The target is an EthD domain-containing protein from Hyphomicrobiales.

Target sequence: MIKHISFIKRHANVSREEFRKYWEEVHAPLVREALPTLKKYVGNFTIEEDKENNWGLETRGNVLDCDLVVELHFDSIADMHKSMQGPGWLNDKRRASSSTVIDYKVMQMVITEVVDIPLK

Starting binder sequence: MDEIYEFFEDLFEEILFLFNEIIKYYEEKGEKEKEKFYKVLKEFFESQFKRFYKEYKNGELDPEKIEFYYNLFQGFKVMVEEEAPYVKL

Structure prediction before any mutation:
Amino acid sequence: MIKHISFIKRHANVSREEFRKYWEEVHAPLVREALPTLKKYVGNFTIEEDKENNWGLETRGNVLDCDLVVELHFDSIADMHKSMQGPGWLNDKRRASSSTVIDYKVMQMVITEVVDIPLK
Amino acid sequence: MDEIYEFFEDLFEEILFLFNEIIKYYEEKGEKEKEKFYKVLKEFFESQFKRFYKEYKNGELDPEKIEFYYNLFQGFKVMVEEEAPYVKL
């Protein structure tokens, strides 16, 4: 199991409420249709409370300034490439749905291998 | 007369026409999910034009903001034009 993880900042002219509604109602449906090998799709909206102090916890670094962390789960890198090099992902409508709300100048992404640690 | 504002107003009217035709088509077909999709997209589109207009009136449009709005409205245009053949425009 692998994850394609994106760290997304909205355009400055978009409110968080507008961004969330658009992402859930417009963008996510297009992404879901565009990735036939996708196994799971998760959006993690950041919580703005106490960003500077991270709820008063002493943390191991700075709080990341982003609006949403998107997880795209695939069985393998090969399956991910099959979807992302396919016609659905390269479609102009899906691409436009991203550029209308996402600040690509600051967007970051990683591809990760999942290791589950059992809890007792 | 501000040629930049007129350009964006003409572009807005063009895109708005397509939104309304697409929404009307899906309403008549009873396709509730697609109707909702385009209504939400239209709301966002209209909200962005209102912000553009406010910034224009306040003299806040620098070249970087003009480029941002141009790309934004071209993105909306792409989205509605991709749908237009399917709704008989």
């Amino acid at each position: 199991m692998i994850k394609h993880i994106s760290f997304i900042k909205r355009h400055a002219n978009v409110s968080r409420e507008e961004f969330r509604k658009y992402w859930e109602e417009v963008h996510a449906p297009l992404v879901r249709e565009a990735l036939p090998t996708l196994k799971k799709y998760v959006g993690n909206f950041t919580i703005e409370e106490d960003k500077e102090n991270n709820w008063g916890l002493e943390t191991r670094g700075n709080v990341l300034d982003c609006d949403l962390v998107v997880e795209l789960h695939f069985d393998s890198i090969a399956d991910m490439h099959k979807s992302m090099q396919g016609p659905g992902w390269l479609n102009d409508k899906r691409r436009a749905s991203s550029s209308t709300v996402i600040d690509y100048k600051v967007m970051q992404m990683v591809i990760t291998e999942v290791v589950d640690i059992p809890l007792k | 007369m501000d040629e930049i504002y007129e350009f964006f107003e003409d572009l807005f009217e063009e895109i708005l026409f397509l939104f309304n035709e697409i929404i009307k088509y899906y309403e008549e077909k009873g396709e509730k999910e697609k109707e909702k999709f385009y209504k939400v997209l239209k709301e966002f589109f209209e909200s962005q034009f209102k912000r553009f207009y406010k910034e224009y009136k306040n003299g806040e449009l620098d070249p970087e903001k003009i480029e941002f709005y141009y790309n934004l409205f071209q993105g909306f245009k792409v989205m509605v034009e991709e749908e237009a053949p399917y709704v008989k425009l």

All structures and binding outcomes described here are computational predictions, and none has been measured.

## Step 1: E55D

With E55D, predicted affinity is neither gained nor lost, so the starting binder remains the working design. Glu55, on the binder's helix 2, only brushes the target's Asn13, and the shorter Asp makes no lasting contact. A salt bridge from binder Glu64 to target Lys105 also disappears, apparently at little cost.

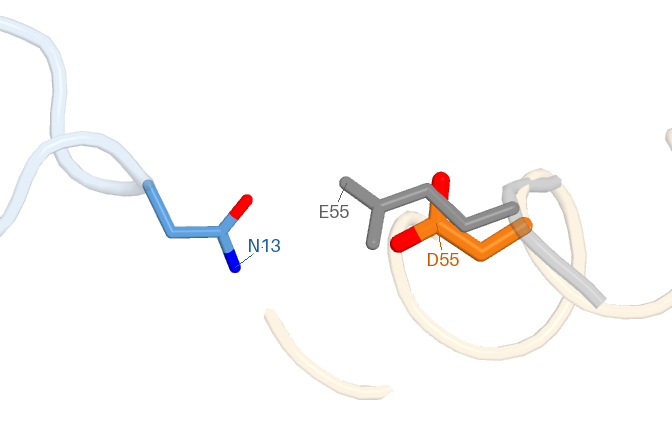
E55D beside target Asn13, with the old side chain in gray, the new one in orange and the target in blue. Dashes in these pictures mark polar contacts in a single prediction; some don't hold up in repeat predictions, and the text doesn't count them.

## Step 2: L72N/F76M

Computed scoring places L72N/F76M above the working design, and both substitutions are kept. They sit on helix 3, facing the target's Thr100. Leu72 rested against that residue, whereas Asn72 hydrogen bonds to its backbone. Phe76 hardly reached it, whereas the flexible Met76 settles against it. Either change could account for the gain.

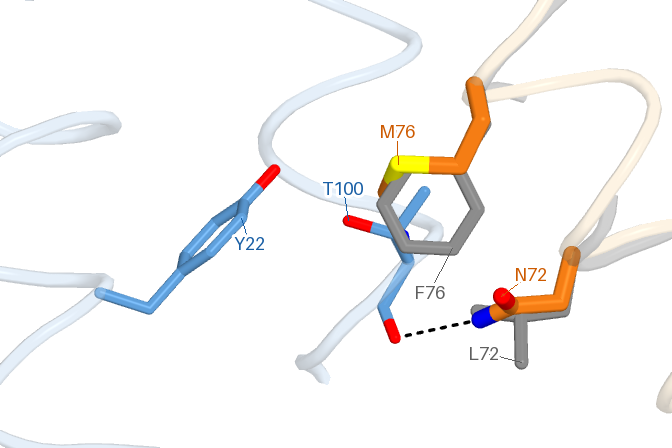
L72N/F76M with target Tyr22 and Thr100.

## Step 3: G75R/M79A

G75R/M79A is predicted to leave the binder holding the target less tightly, and is dropped. Arg75 adds contacts on helix 3, lying across the target's Ala96, Ser99 and Thr100. But Ala79 cannot reach target Lys93, Ala96 and Ser97 as Met did, and binder Val78 loses its packing too. The lost surface may outweigh what Arg adds.

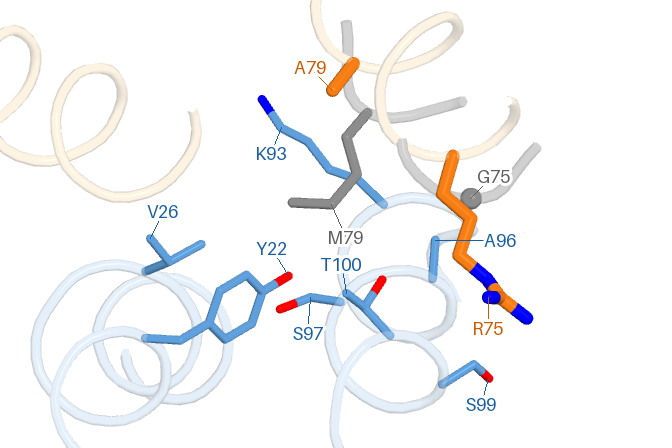
G75R/M79A with nearby target residues, including Lys93, Ala96, Ser99 and Thr100.

## Step 4: S47A/V78A

The S47A/V78A form has a weaker modelled grip and is set aside. Ala47 lacks the hydroxyl that bonded to the target's Glu18, and Ala78 is too short to meet target Asp92 and Ala96 as Val did. Binder Met76 also comes away from target Thr100. Both helices give up contacts, so the cost cannot be assigned to one.

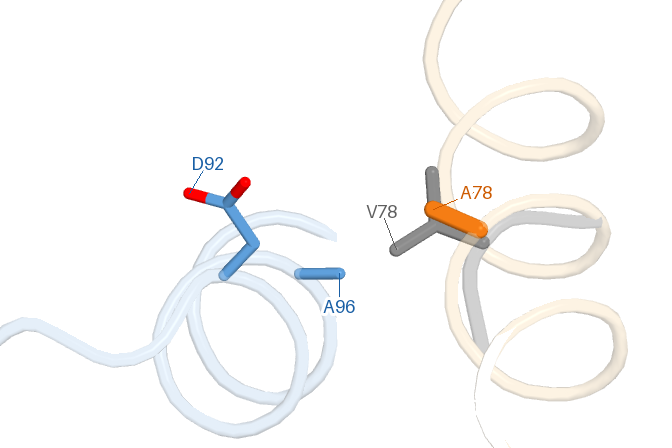
V78A with target Asp92 and Ala96.

## Step 5: V40A/R51G/E82D

V40A/R51G/E82D brings no clear change in predicted affinity, and the working design stays. Of Val40's partners on the target, Lys21, Glu25 and Val26, Ala keeps only Glu25. Gly51 gives up Arg's bonds to the target's Asn13 backbone and Glu18, and binder Lys36 loses its salt bridge to Glu25. In return, Asp82 forms a salt bridge with target Lys93, and binder Gln48 hydrogen bonds to Glu18. These gains may offset the losses.

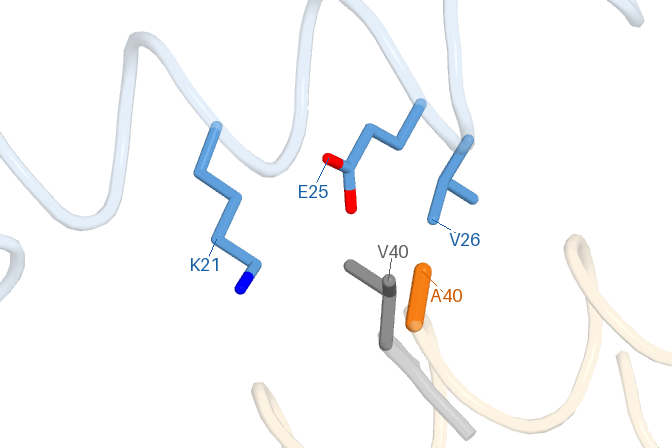
V40A with target Lys21, Glu25 and Val26.

## Step 6: V40M/L41M/R51Q

Scoring puts V40M/L41M/R51Q far below the working design in predicted binding, and it is discarded. The complex cannot be placed with confidence, so there are no new contacts to read. Two long Met side chains might crowd the area around the target's Val26, which Val40 and Leu41 both touched, and Gln51 has no charge to pair with target Glu18. Both explanations are speculative.

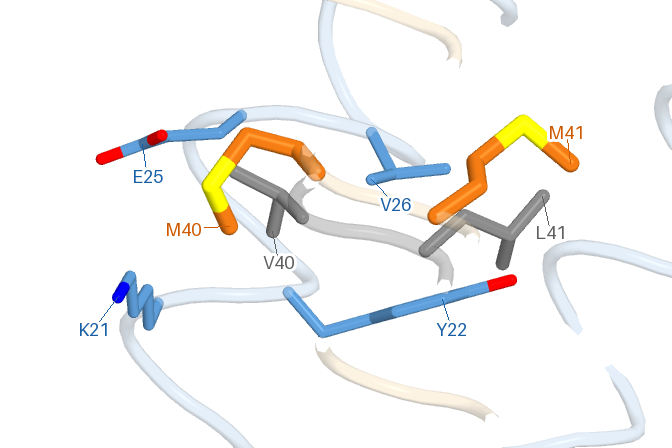
V40M/L41M with target Lys21, Tyr22, Glu25 and Val26.

## Step 7: K36R/R51K

K36R/R51K is expected to tighten binding, and it joins the working design. Both helix 2 positions stay positive and keep their acidic partners: Arg36 pairs with the target's Glu25, and Lys51 pairs with Glu18 while still bonding to the Asn13 backbone. The contacts are so similar that they do not explain the improvement.

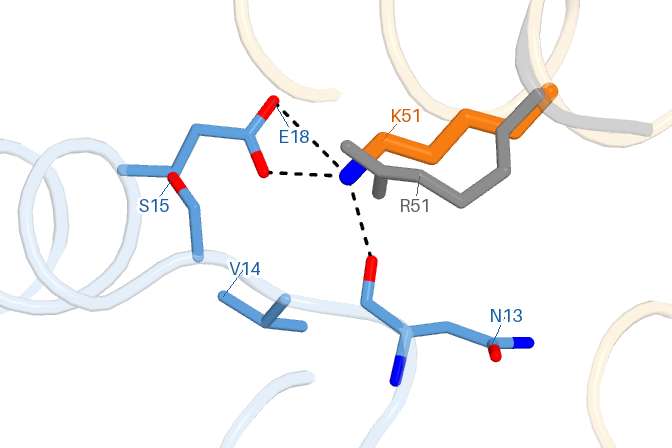
R51K with target Asn13, Val14, Ser15 and Glu18.

## Step 8: V40S

In the model, the V40S form grips the target less tightly, so Val stays. Ser40 gains a hydrogen bond to the target's Glu25 but loses touch with Lys21 and Val26. An exposed hydrogen bond competes with water and may not repay the lost nonpolar packing. Ala lost the same contacts in step 5 without a net penalty, though other substitutions could have compensated there.

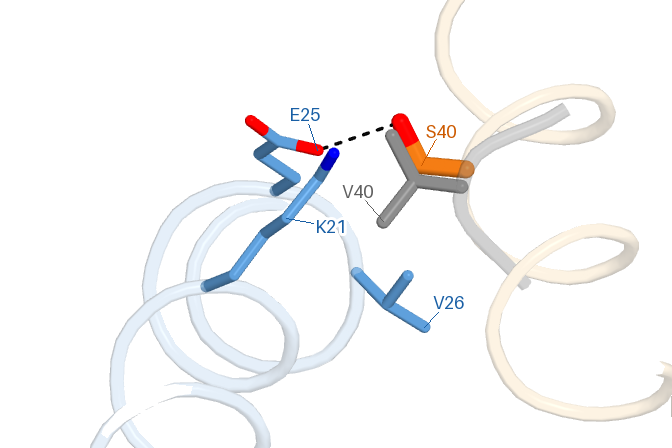
V40S with target Lys21, Glu25 and Val26.

## Step 9: R36H/F44I

As a result of R36H/F44I, much predicted affinity is lost, and neither substitution is kept. His36 still hydrogen bonds to the target's Glu25, but this mostly neutral side chain no longer makes a salt bridge. Phe44 spanned target Val14, Tyr22 and Val101, while Ile reaches only Tyr22. That patch plausibly needs a broad ring, although the lost charge may share the blame.

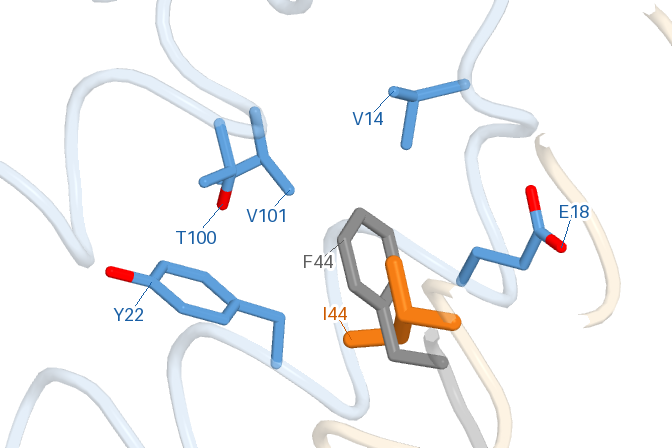
F44I with target Val14, Glu18, Tyr22, Thr100 and Val101.

## Step 10: V40I/M79Q

V40I/M79Q scores below the working design in the prediction and is not carried forward. Ile40 touches the same target residues as Val. Gln79 preserves Met's contacts and adds hydrogen bonds to the target's Tyr22 and Thr100, while binder Phe44 gains contact with Thr100 and Met76 loses it. The contacts give no clear reason for the decline, though burying a polar amide can cost more than its bonds return.

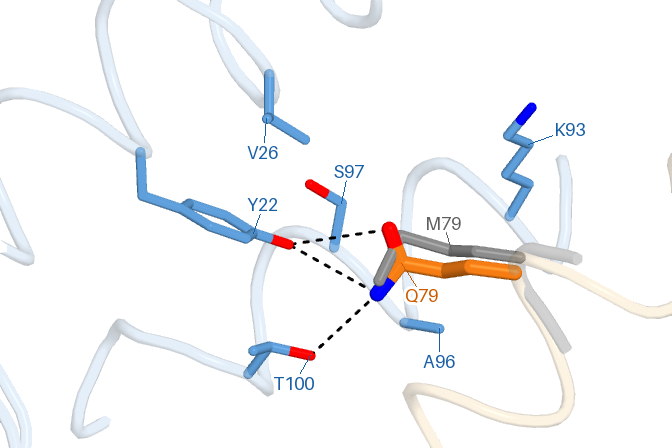
M79Q with nearby target residues, including Tyr22, Lys93 and Thr100.

## Step 11: M79E/E82R/E83D

M79E/E82R/E83D is predicted to leave binding far weaker, and the working design is unchanged. Glu79 puts a charge where Met packed and only grazes the target's Lys93 and Ala96. Arg82 removes a like-charge clash with target Asp92 but hardly reaches it, and the shorter Asp83 loses the salt bridge to Lys93. Hydrogen bonds from binder Tyr38 to Lys93 and from Asn72 to target Thr100 go too, suggesting that this whole side loosens.

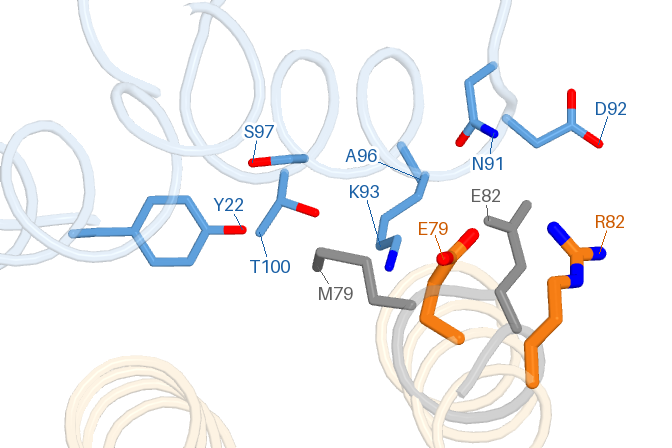
M79E/E82R with nearby target residues, including Asp92, Lys93 and Ala96.

## Step 12: L41Q

The L41Q form has a tighter computed grip and becomes the working design. On helix 2, Leu41 touched the target's Tyr22 and Val26, and Gln keeps only Val26. Other binder residues shift: Phe44 gains target Glu18 and Thr100, and Met76 gains Tyr22, although Met79 loses Ala96. The benefit may come from letting these residues seat better.

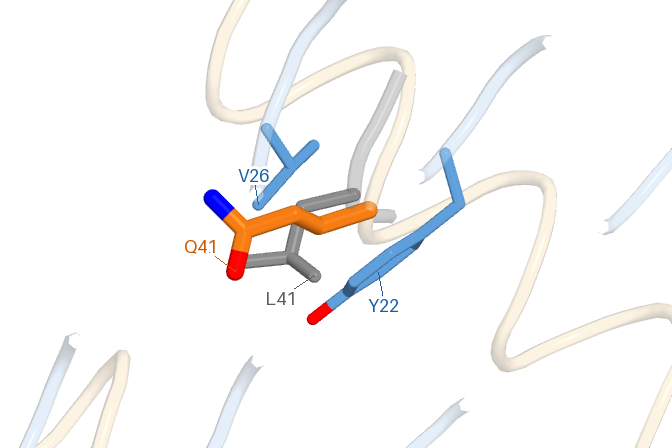
L41Q with target Tyr22 and Val26.

## Step 13: Q48L/G75F/E83S

With Q48L/G75F/E83S, predicted affinity falls sharply, and all three are dropped. Leu48 loses what little contact Gln had, while Phe75 adds packing against the target's Ala96 and Ser97. Ser83 cannot form Glu's salt bridge to target Lys93, although binder Glu82 picks one up. As in step 11, binder Tyr38 and Asn72 lose their hydrogen bonds. The bulky ring may push the surfaces apart, or Glu83 may be hard to replace.

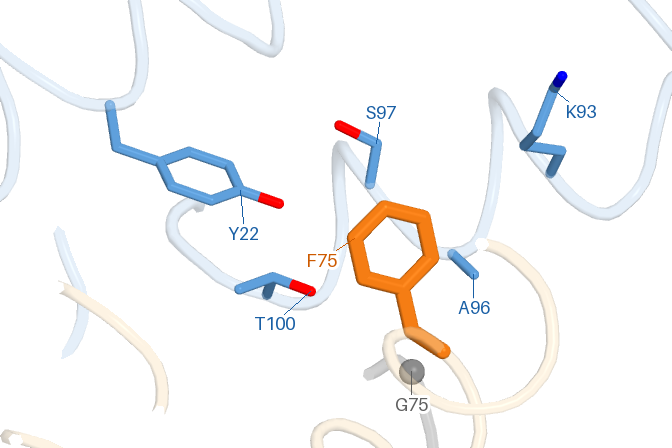
G75F with target Tyr22, Lys93, Ala96, Ser97 and Thr100.

## Step 14: S47N/I66A/G75N

Computed scoring ranks S47N/I66A/G75N above the working design, and all three are adopted. Asn47 gives up Ser's hydrogen bond to the target's Glu18, and position 66 makes no stable contact as Ile or Ala. Asn75 rests against target Ala96 and hydrogen bonds to Ser99, while binder Asn72 loses its bond to the Thr100 backbone. A modest polar side chain at 75 is the likeliest source of the gain, but it is not tested alone.

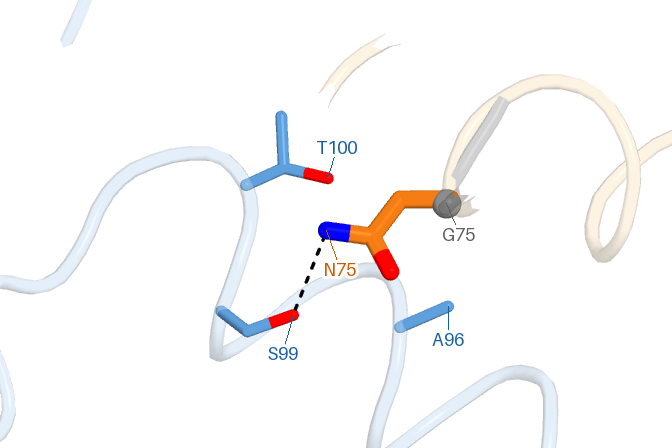
G75N with target Ala96, Ser99 and Thr100.

## Step 15: F37Q

F37Q is expected to leave the binder less tightly attached, so Phe is retained. Its ring covered the target's hydrophobic Val26 and Leu30, whereas Gln37 touches Pro29 instead. Binder Tyr38 also loses its bond to target Lys93. New salt bridges from binder Glu33 and Lys34 to target Arg32 and Glu33, respectively, seem unable to replace the nonpolar contact.

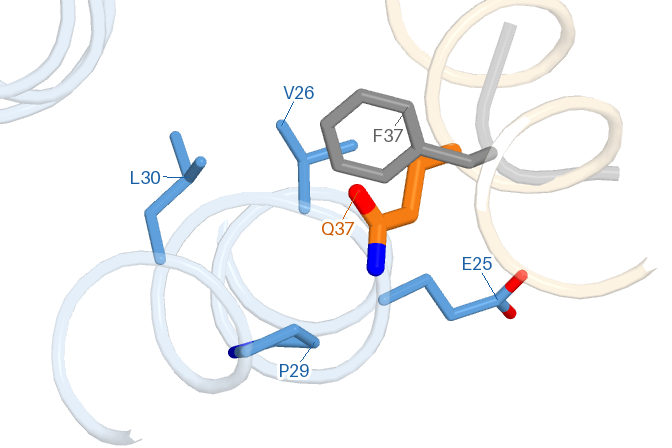
F37Q with target Glu25, Val26, Pro29 and Leu30.

## Step 16: F73Y/M79L

The F73Y/M79L form is modelled as gripping less tightly and is not kept. Position 73 has no lasting target contact with either ring. Leu79 keeps Met's contact with the target's Lys93 and adds Ser97, so the contacts do not explain the loss. Branched Leu may fit less comfortably than Met, or Tyr may disturb the binder itself.

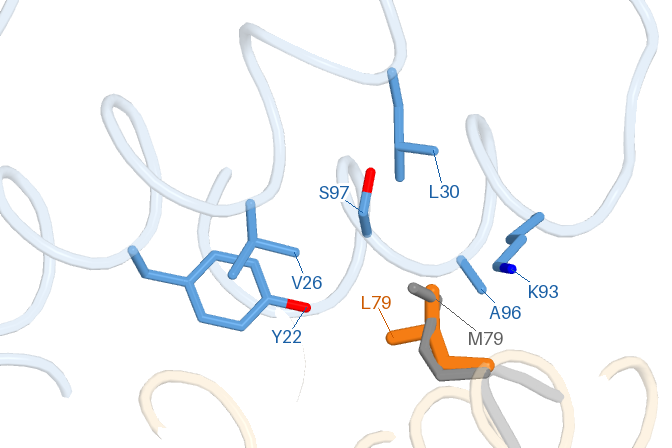
M79L with nearby target residues, including Lys93 and Ser97.

## What the target wants

The best design is the one from step 14, carrying K36R/L41Q/S47N/R51K/I66A/L72N/G75N/F76M. Its interface is confidently modelled, and it is predicted to bind far better than the starting binder.

Final binder sequence: MDEIYEFFEDLFEEILFLFNEIIKYYEEKGEKEKERFYKVQKEFFENQFKKFYKEYKNGELDPEKAEFYYNNFQNMKVMVEEEAPYVKL

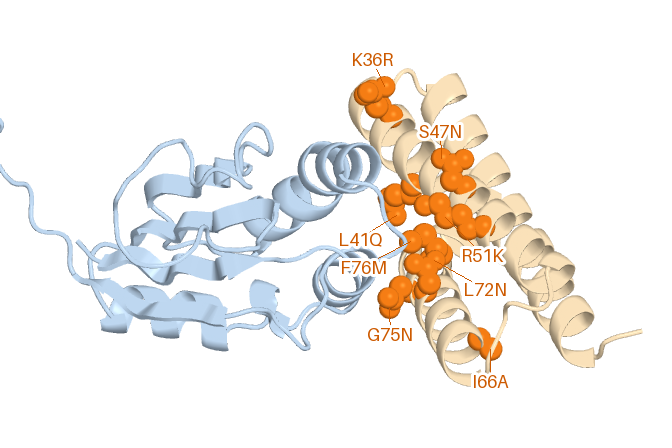
The final complex, with the target pale blue, the binder pale orange and the substituted side chains as orange spheres.

On helix 2, the predictions favor nonpolar anchors: Phe37 over the target's Val26 and Leu30, Val40 against Lys21, Glu25 and Val26, and Phe44 across Val14, Tyr22 and Val101. Position 41 does better with Gln than with Leu. Complementary charges surround these anchors, with binder Arg36 and Lys51 facing target Glu25 and Glu18, and binder Glu43 facing target Lys21.

On helix 3, the favored designs have Asn75 bonding to the target's Ser99, Met76 against Thr100, Val78 against Asp92 and Ala96, and Met79 against Lys93. Binder Glu83 and, from helix 2, Tyr38 hold that same lysine. Binder Phe68 and Tyr69 meet the target's loop at His11 and Asn13, but are never varied.

The predictions argue against polar replacements at binder positions 37 and 40. Less certainly, since these changes came in combinations, they disfavor shrinking Phe44 or Val78, replacing Met79 or Glu83, and putting Arg or Phe at 75. Extra hydrogen bonds or salt bridges do not reliably help when they come at the expense of well-seated nonpolar side chains.